Scientist: The target is the sporulation-specific cell division protein SsgB: MSVIRPTTVEVETSLRLVAPDATALPVRASLRYDPADPYAVHVLFHAESAGGEAVSWSFARELLVTGLDEPAGIGDVRVWPWATPRGDFVALALSSPDGNALFEVPRSVLVRFLRRTYVVVARGREAEHLDVDTAVNRLLAGR

The starting binder is: MTKEELQEELYKIHVKFQMDKFDIMQVLRKRAKETGSEADKKLYEEVDKLFWILTNEMRESIFEIIENYED

Backbone model:
Amino acid sequence: MSVIRPTTVEVETSLRLVAPDATALPVRASLRYDPADPYAVHVLFHAESAGGEAVSWSFARELLVTGLDEPAGIGDVRVWPWATPRGDFVALALSSPDGNALFEVPRSVLVRFLRRTYVVVARGREAEHLDVDTAVNRLLAGR
Amino acid sequence: MTKEELQEELYKIHVKFQMDKFDIMQVLRKRAKETGSEADKKLYEEVDKLFWILTNEMRESIFEIIENYED
Repeated sequence: MSVIRPTTVEVETSLRLVAPDATALPVRASLRYDPADPYAVHVLFHAESAGGEAVSWSFARELLVTGLDEPAGIGDVRVWPWATPRGDFVALALSSPDGNALFEVPRSVLVRFLRRTYVVVARGREAEHLDVDTAVNRLLAGR
Repeated sequence: MTKEELQEELYKIHVKFQMDKFDIMQVLRKRAKETGSEADKKLYEEVDKLFWILTNEMRESIFEIIENYED
């Protein structure tokens, strides 16, 4: 007897890191969704230097969904729709003790990513995929 | 001016606003961390709420300007 496991969703993309003069630099990133952590999405920023680890940010899937159409934010992560001369984007602002970063993500990329995540775990069905034993073990380990 | 040129200028204004907001918020964040006081943490949170309101109002105003523009 085998267990069917839902597949992780990963979309590789190029984000626009916006500078104060409104120019932008491309930054390689991966959007990732793991059904075992069904409420969260991850953005992994890939280092260009060899040997560097990707920097990871995690936040609610619902935050991205809301941010497609209206401003949304919790703590250090803020998301809002952003029409630009180059098309419809979503702004992603990340705050840390060392500073702030403003990224632009094409709205279509987020829509495509989110649609794939909903195929794997439907909106409102997240609790059916939550691994309670793993989550409890992580809490007991101090995480 | 063309609609595209207007959009670029409004985009630059919006970026400048966000960058100035970030600078202000970083000052308040560092103060709250340095003092550890609940008053400074609350100030950070209240100013953040106000900037969020302003960001939304600016976004809506920019959208309306673009929507009504004929080049």

Every structure and binding outcome here is computed rather than measured.

If we introduce R29W, should we expect the binder to improve?

Colleague: No, expect a large decline. The binder's R29, on helix 1, forms a salt bridge with target D76 and rests against S95 and S96. Tryptophan is bulky and cannot supply that positive charge, and the variant has no reliable docked position.

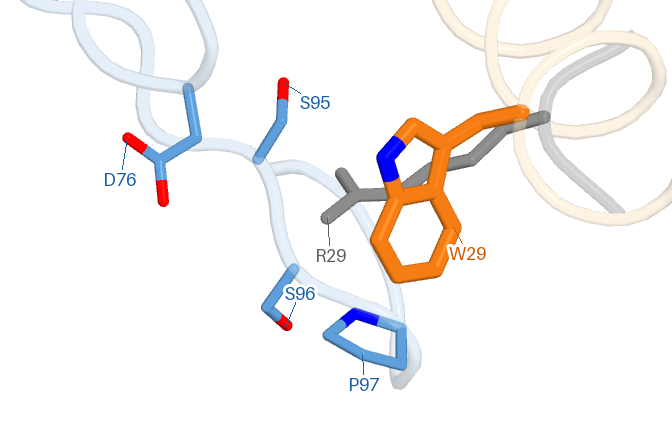
R29W near target D76, S95, S96 and P97, with the old side chain gray, the new one orange and target residues blue. These views use one predicted model apiece and draw its polar contacts as dashes; the discussion ignores those that don't recur across predictions.

Scientist: What is the verdict on Y11E with F22H: tighter, looser or the same?

Colleague: Much looser, by prediction. On helix 1, Y11 lies against target A22, W82, T84 and P85 and hydrogen-bonds to E104, while F22 covers target A93, N100 and L102. The variant's placement is uncertain. More polar side chains probably suit these patches poorly, though either substitution could be responsible.

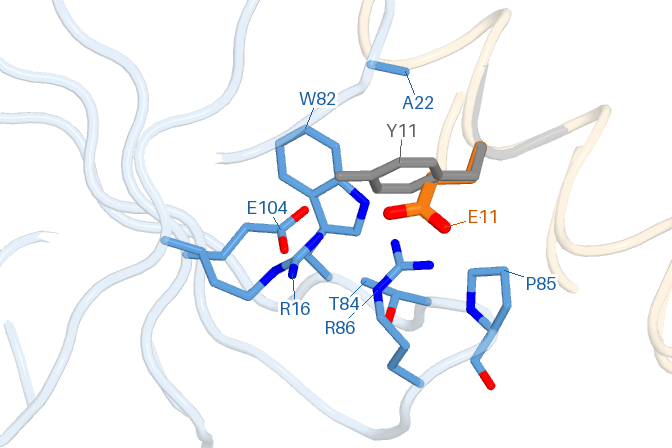
Y11E near target W82, P85 and E104, with the variant laid onto the earlier pose.

Scientist: Does the Q26R and R29Q variant bind more tightly than the parent, our best design so far?

Colleague: No, predicted binding is weaker. Q26, on helix 1, hydrogen-bonds to the target backbone at S96 and P97, whereas R26 only leans on G99. Q29 makes no lasting contact, so moving the arginine along the helix does not recover the bridge to target D76.

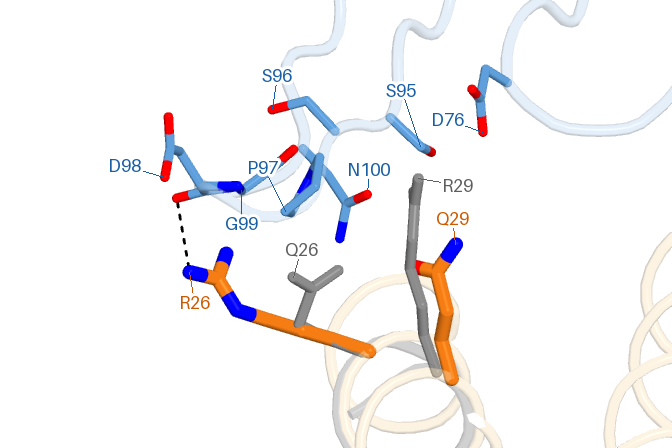
Q26R and R29Q near target D76, S96, P97 and G99.

Scientist: With E8L and R29L, does the binder still hold on as well?

Colleague: No, it is predicted to hold less well. Two salt bridges go: binder E8 to target R86, and binder R29 to target D76. The binder docks differently, with L29 against target E70 and L8 making no steady contact. Those charge pairs may help position helix 1.

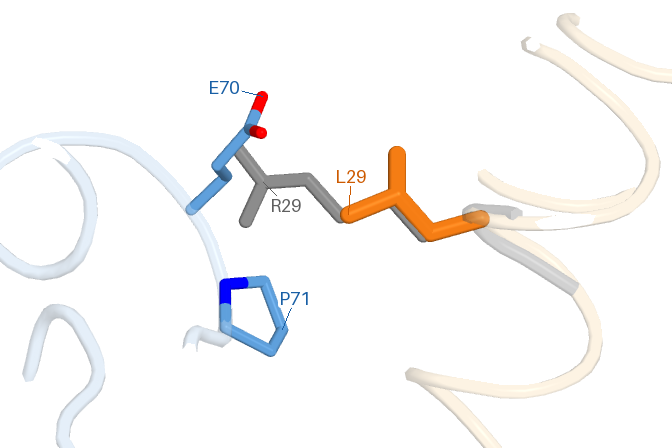
R29L near target E70 and P71, with the old binder laid onto the new pose.

Scientist: Should I worry that W52L might wreck binding?

Colleague: Yes, binding is predicted to worsen. W52, on helix 2, spans target P71, R78 and W80, while leucine reaches only P71 and A72. Binder F22 and Q26 pick up target A101 and N100, respectively, but that apparently cannot replace the broad ring.

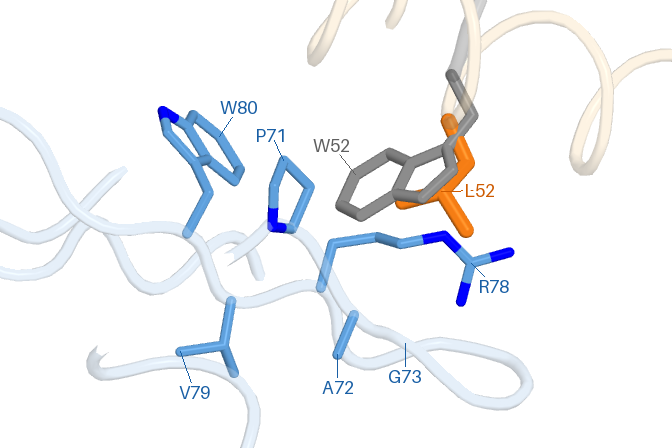
W52L near target P71, A72, R78 and W80.

Scientist: Does the binder bind better with R29D?

Colleague: No, far worse in the prediction. Aspartate only grazes target G75. It is short and negative, so the attraction to target D76 is lost and may turn into repulsion.

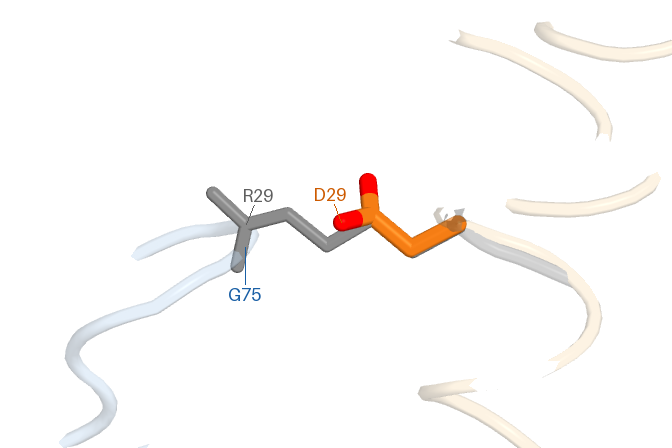
R29D near target G75, with the old binder laid onto the new pose.

Scientist: Should we expect an improvement from Y11L with R59V?

Colleague: No, expect a steep decline, with no dependable docking arrangement. Leucine lacks the ring and hydroxyl that Y11 offers target W82 and E104. Valine is much shorter than R59, which reaches from helix 2 to target P81. Their effects cannot be separated here.

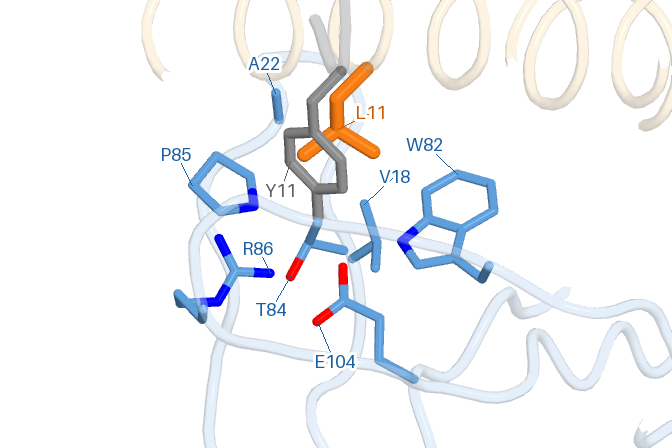
Y11L near target W82, T84, P85 and E104.

Scientist: And M19V: tighter, looser or the same?

Colleague: Predicted to be much looser. M19, on helix 1, nestles among target V18, A19, P20 and L102. The variant has no convincing placement, perhaps because valine is too short for that patch and less comfortable in a helix.

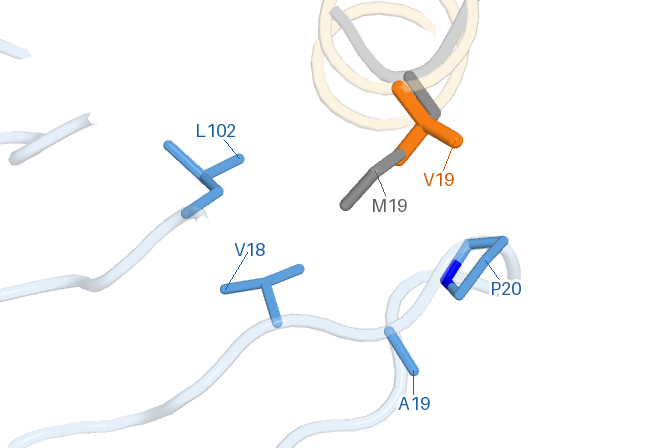
M19V near target V18, A19, P20 and L102.

Scientist: Does the K12Y variant bind more tightly than the parent?

Colleague: No, computed binding is far weaker, and its docking is uncertain. K12, on helix 1, only brushes target A22, so the contacts do not explain a loss this large.

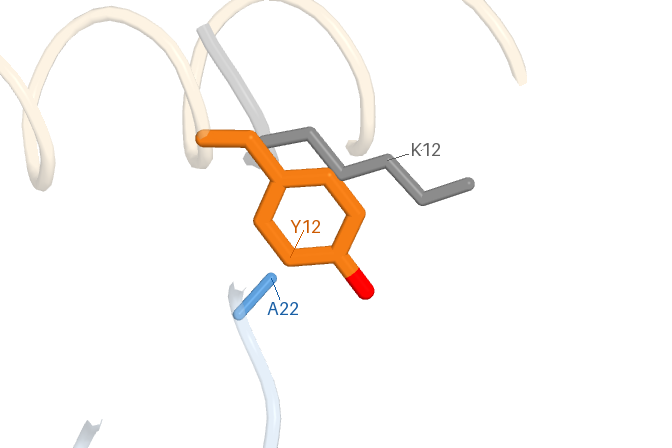
K12Y near target A22.

Scientist: Does the M19H variant hold on as well as before?

Colleague: Yes, and it is predicted to do even better. Histidine keeps methionine's contacts with target A19, P20 and L102 and adds a hydrogen bond to the backbone of target V18. It seems to fill the space while satisfying a polar backbone group. This becomes the parent.

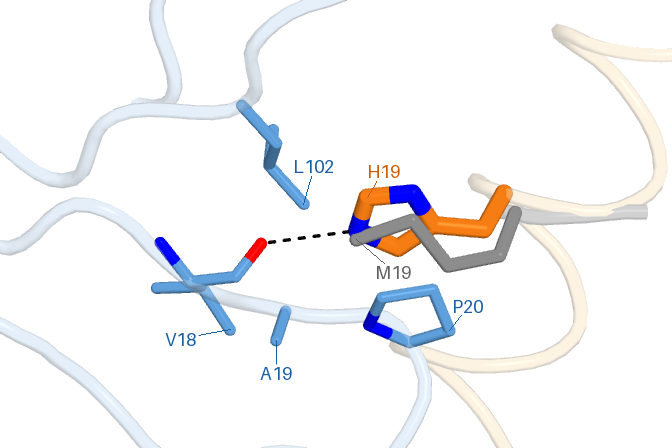
M19H near target V18, A19, P20 and L102.

Scientist: Is Y11F with F22A cause for worry?

Colleague: Yes, predicted binding worsens sharply. In this parent, Y11 hydrogen-bonds to target R86 and E104. Phenylalanine lacks the hydroxyl and touches only T84. Alanine at binder position 22 makes a backbone hydrogen bond to target N100 but gives up A93 and L102. Either loss could matter.

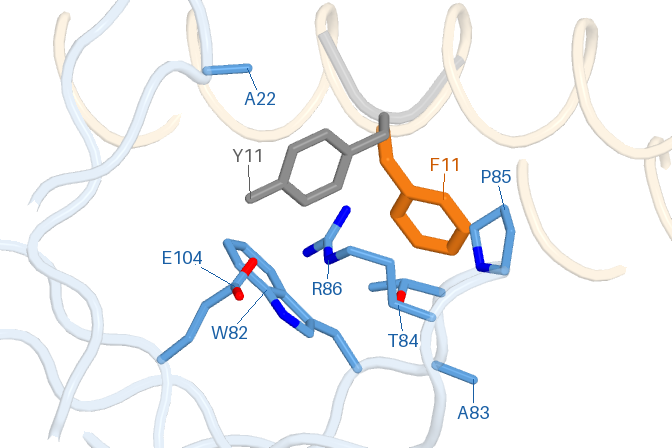
Y11F near target W82, T84, R86 and E104.

Scientist: Is binding better with Q7H and K49D?

Colleague: Yes, the prediction is better. On helix 1, Q7 touches only target P85, while H7 also lies against A83 and T84 and hydrogen-bonds to the A83 backbone. On helix 2, K49 has no steady partner, and D49 just skims target R78, whose charge may suit it. Other contacts shift too, including a new hydrogen bond from binder H14 to target W80. Neither substitution can take sole credit, and both carry forward.

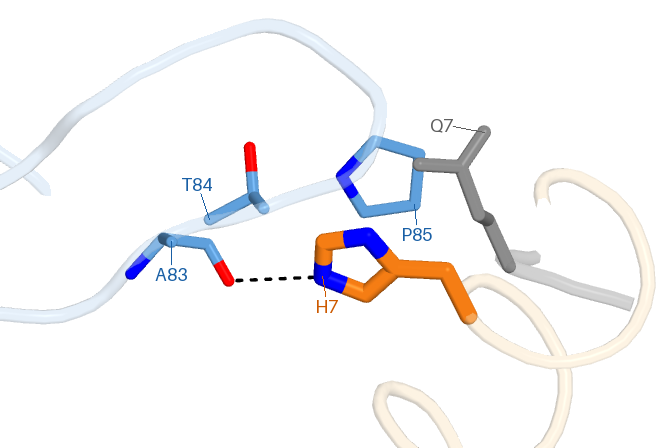
Q7H near target A83, T84 and P85.

Scientist: Should we expect K16L with H19F to improve the binder?

Colleague: No, expect no meaningful change. Binder position 16 hardly reaches target P20 either way. F19 loses the backbone hydrogen bond but covers target V18, A19, P20 and L102, while binder R29 loses a hydrogen bond to target S95. Extra packing may offset those losses. The parent stays.

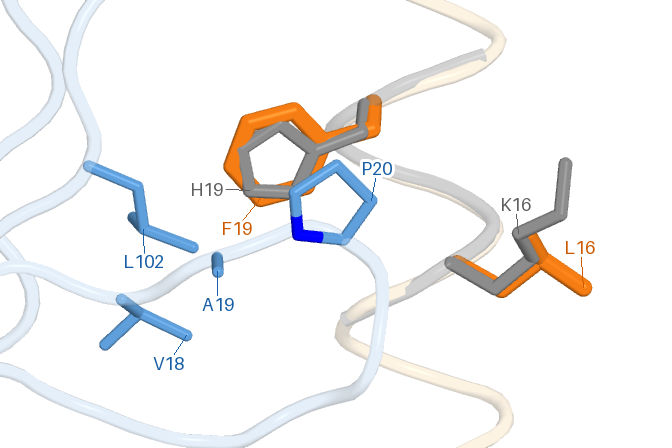
H19F and K16L near target V18, A19, P20 and L102.

Scientist: What is the verdict on H14F?

Colleague: Tighter, as modelled. H14, on helix 1, hydrogen-bonds to target W80 and touches W82. Phenylalanine gives up that bond but packs against both tryptophans and A91, suggesting that this patch prefers a nonpolar ring. Nearby, binder Y11 trades target A22 and T84 for F89, and binder H7 reaches W82. This is the new parent.

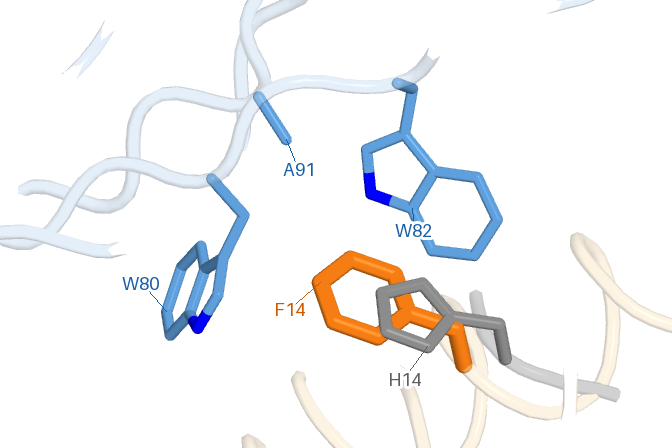
H14F near target W80, W82 and A91.

Scientist: Does E8Q with F22V bind more tightly than that parent?

Colleague: No, predicted binding is weaker. Neutral Q8 loses the salt bridge and scarcely meets target R86. V22 keeps target N100 but loses A93, A101 and L102. Binder F14 also leaves target A91, and binder Q18 leaves L102. Lost charge and lost bulk are both plausible causes.

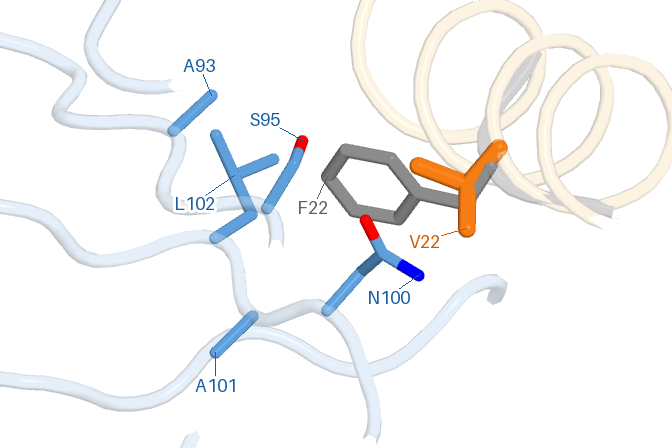
F22V near target A93, N100, A101 and L102.

Scientist: Does the binder hold on as well with R29P?

Colleague: No, its predicted hold is weaker. Proline keeps contact with target P97 but loses S96 and the D76 salt bridge, and it may strain the helix. Contacts also rearrange far along helix 1, where Y11 returns from target F89 to A22 and T84.

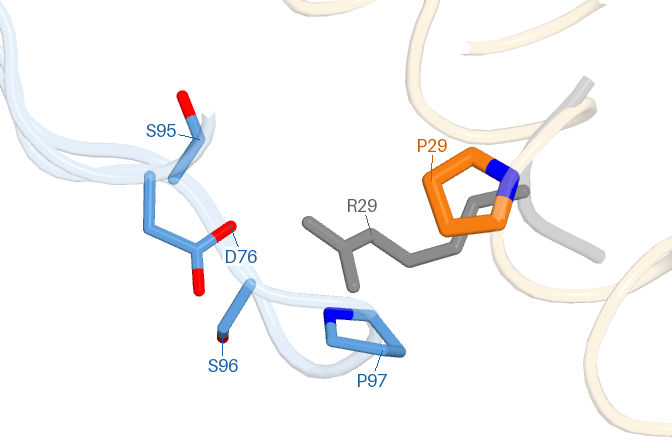
R29P near target D76, S96 and P97.

Scientist: Should I worry about R29E?

Colleague: Yes, binding is predicted to worsen. Glutamate also touches only target P97, with the same distant rearrangement. It is well suited to helices, so the missing bridge to D76 is the likelier common cause.

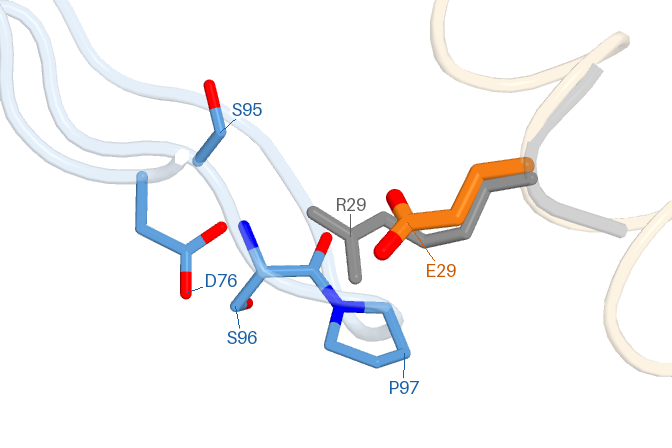
R29E near target D76, S96 and P97.

Scientist: Which design is best overall?

Colleague: The one carrying Q7H, H14F, M19H and K49D. It is predicted to bind far better than the start, with a confidently modelled interface: MTKEELHEELYKIFVKFQHDKFDIMQVLRKRAKETGSEADKKLYEEVDDLFWILTNEMRESIFEIIENYED

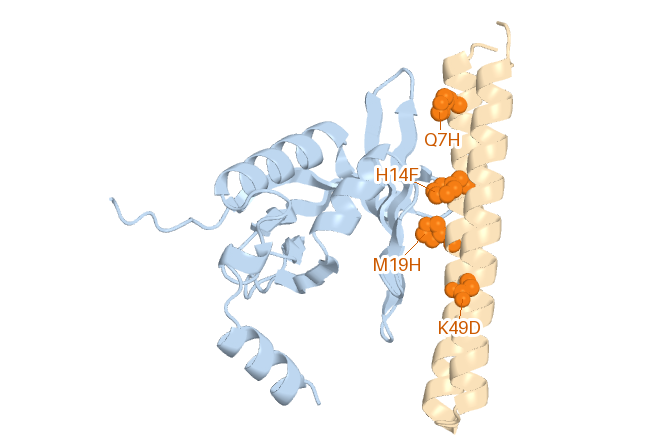
The whole final complex, with the target pale blue, the binder pale orange and side chains that differ from the start as orange spheres.

Scientist: So what does this target want from a binder?

Colleague: The predictions favor rings along the target's strands: binder F14 against W80, W82 and A91, and binder W52 across P71, R78 and W80. They also favor keeping binder Y11, bonded to target E104, and F22, over target A93 and L102, although those two only change alongside other substitutions. Binder position 19 suits histidine, and apparently phenylalanine, beside target V18 and P20. Histidine at 7 reaches the target's A83 backbone, with its predicted benefit seen only together with D49.

Around that core, the favored design pairs binder R29 with target D76, binder E8 with target R86, and binder D48 with target R78, though D48 is never varied. The predictions argue against replacing R29, shrinking the large interface side chains, putting valine at 19 or putting tyrosine at 12.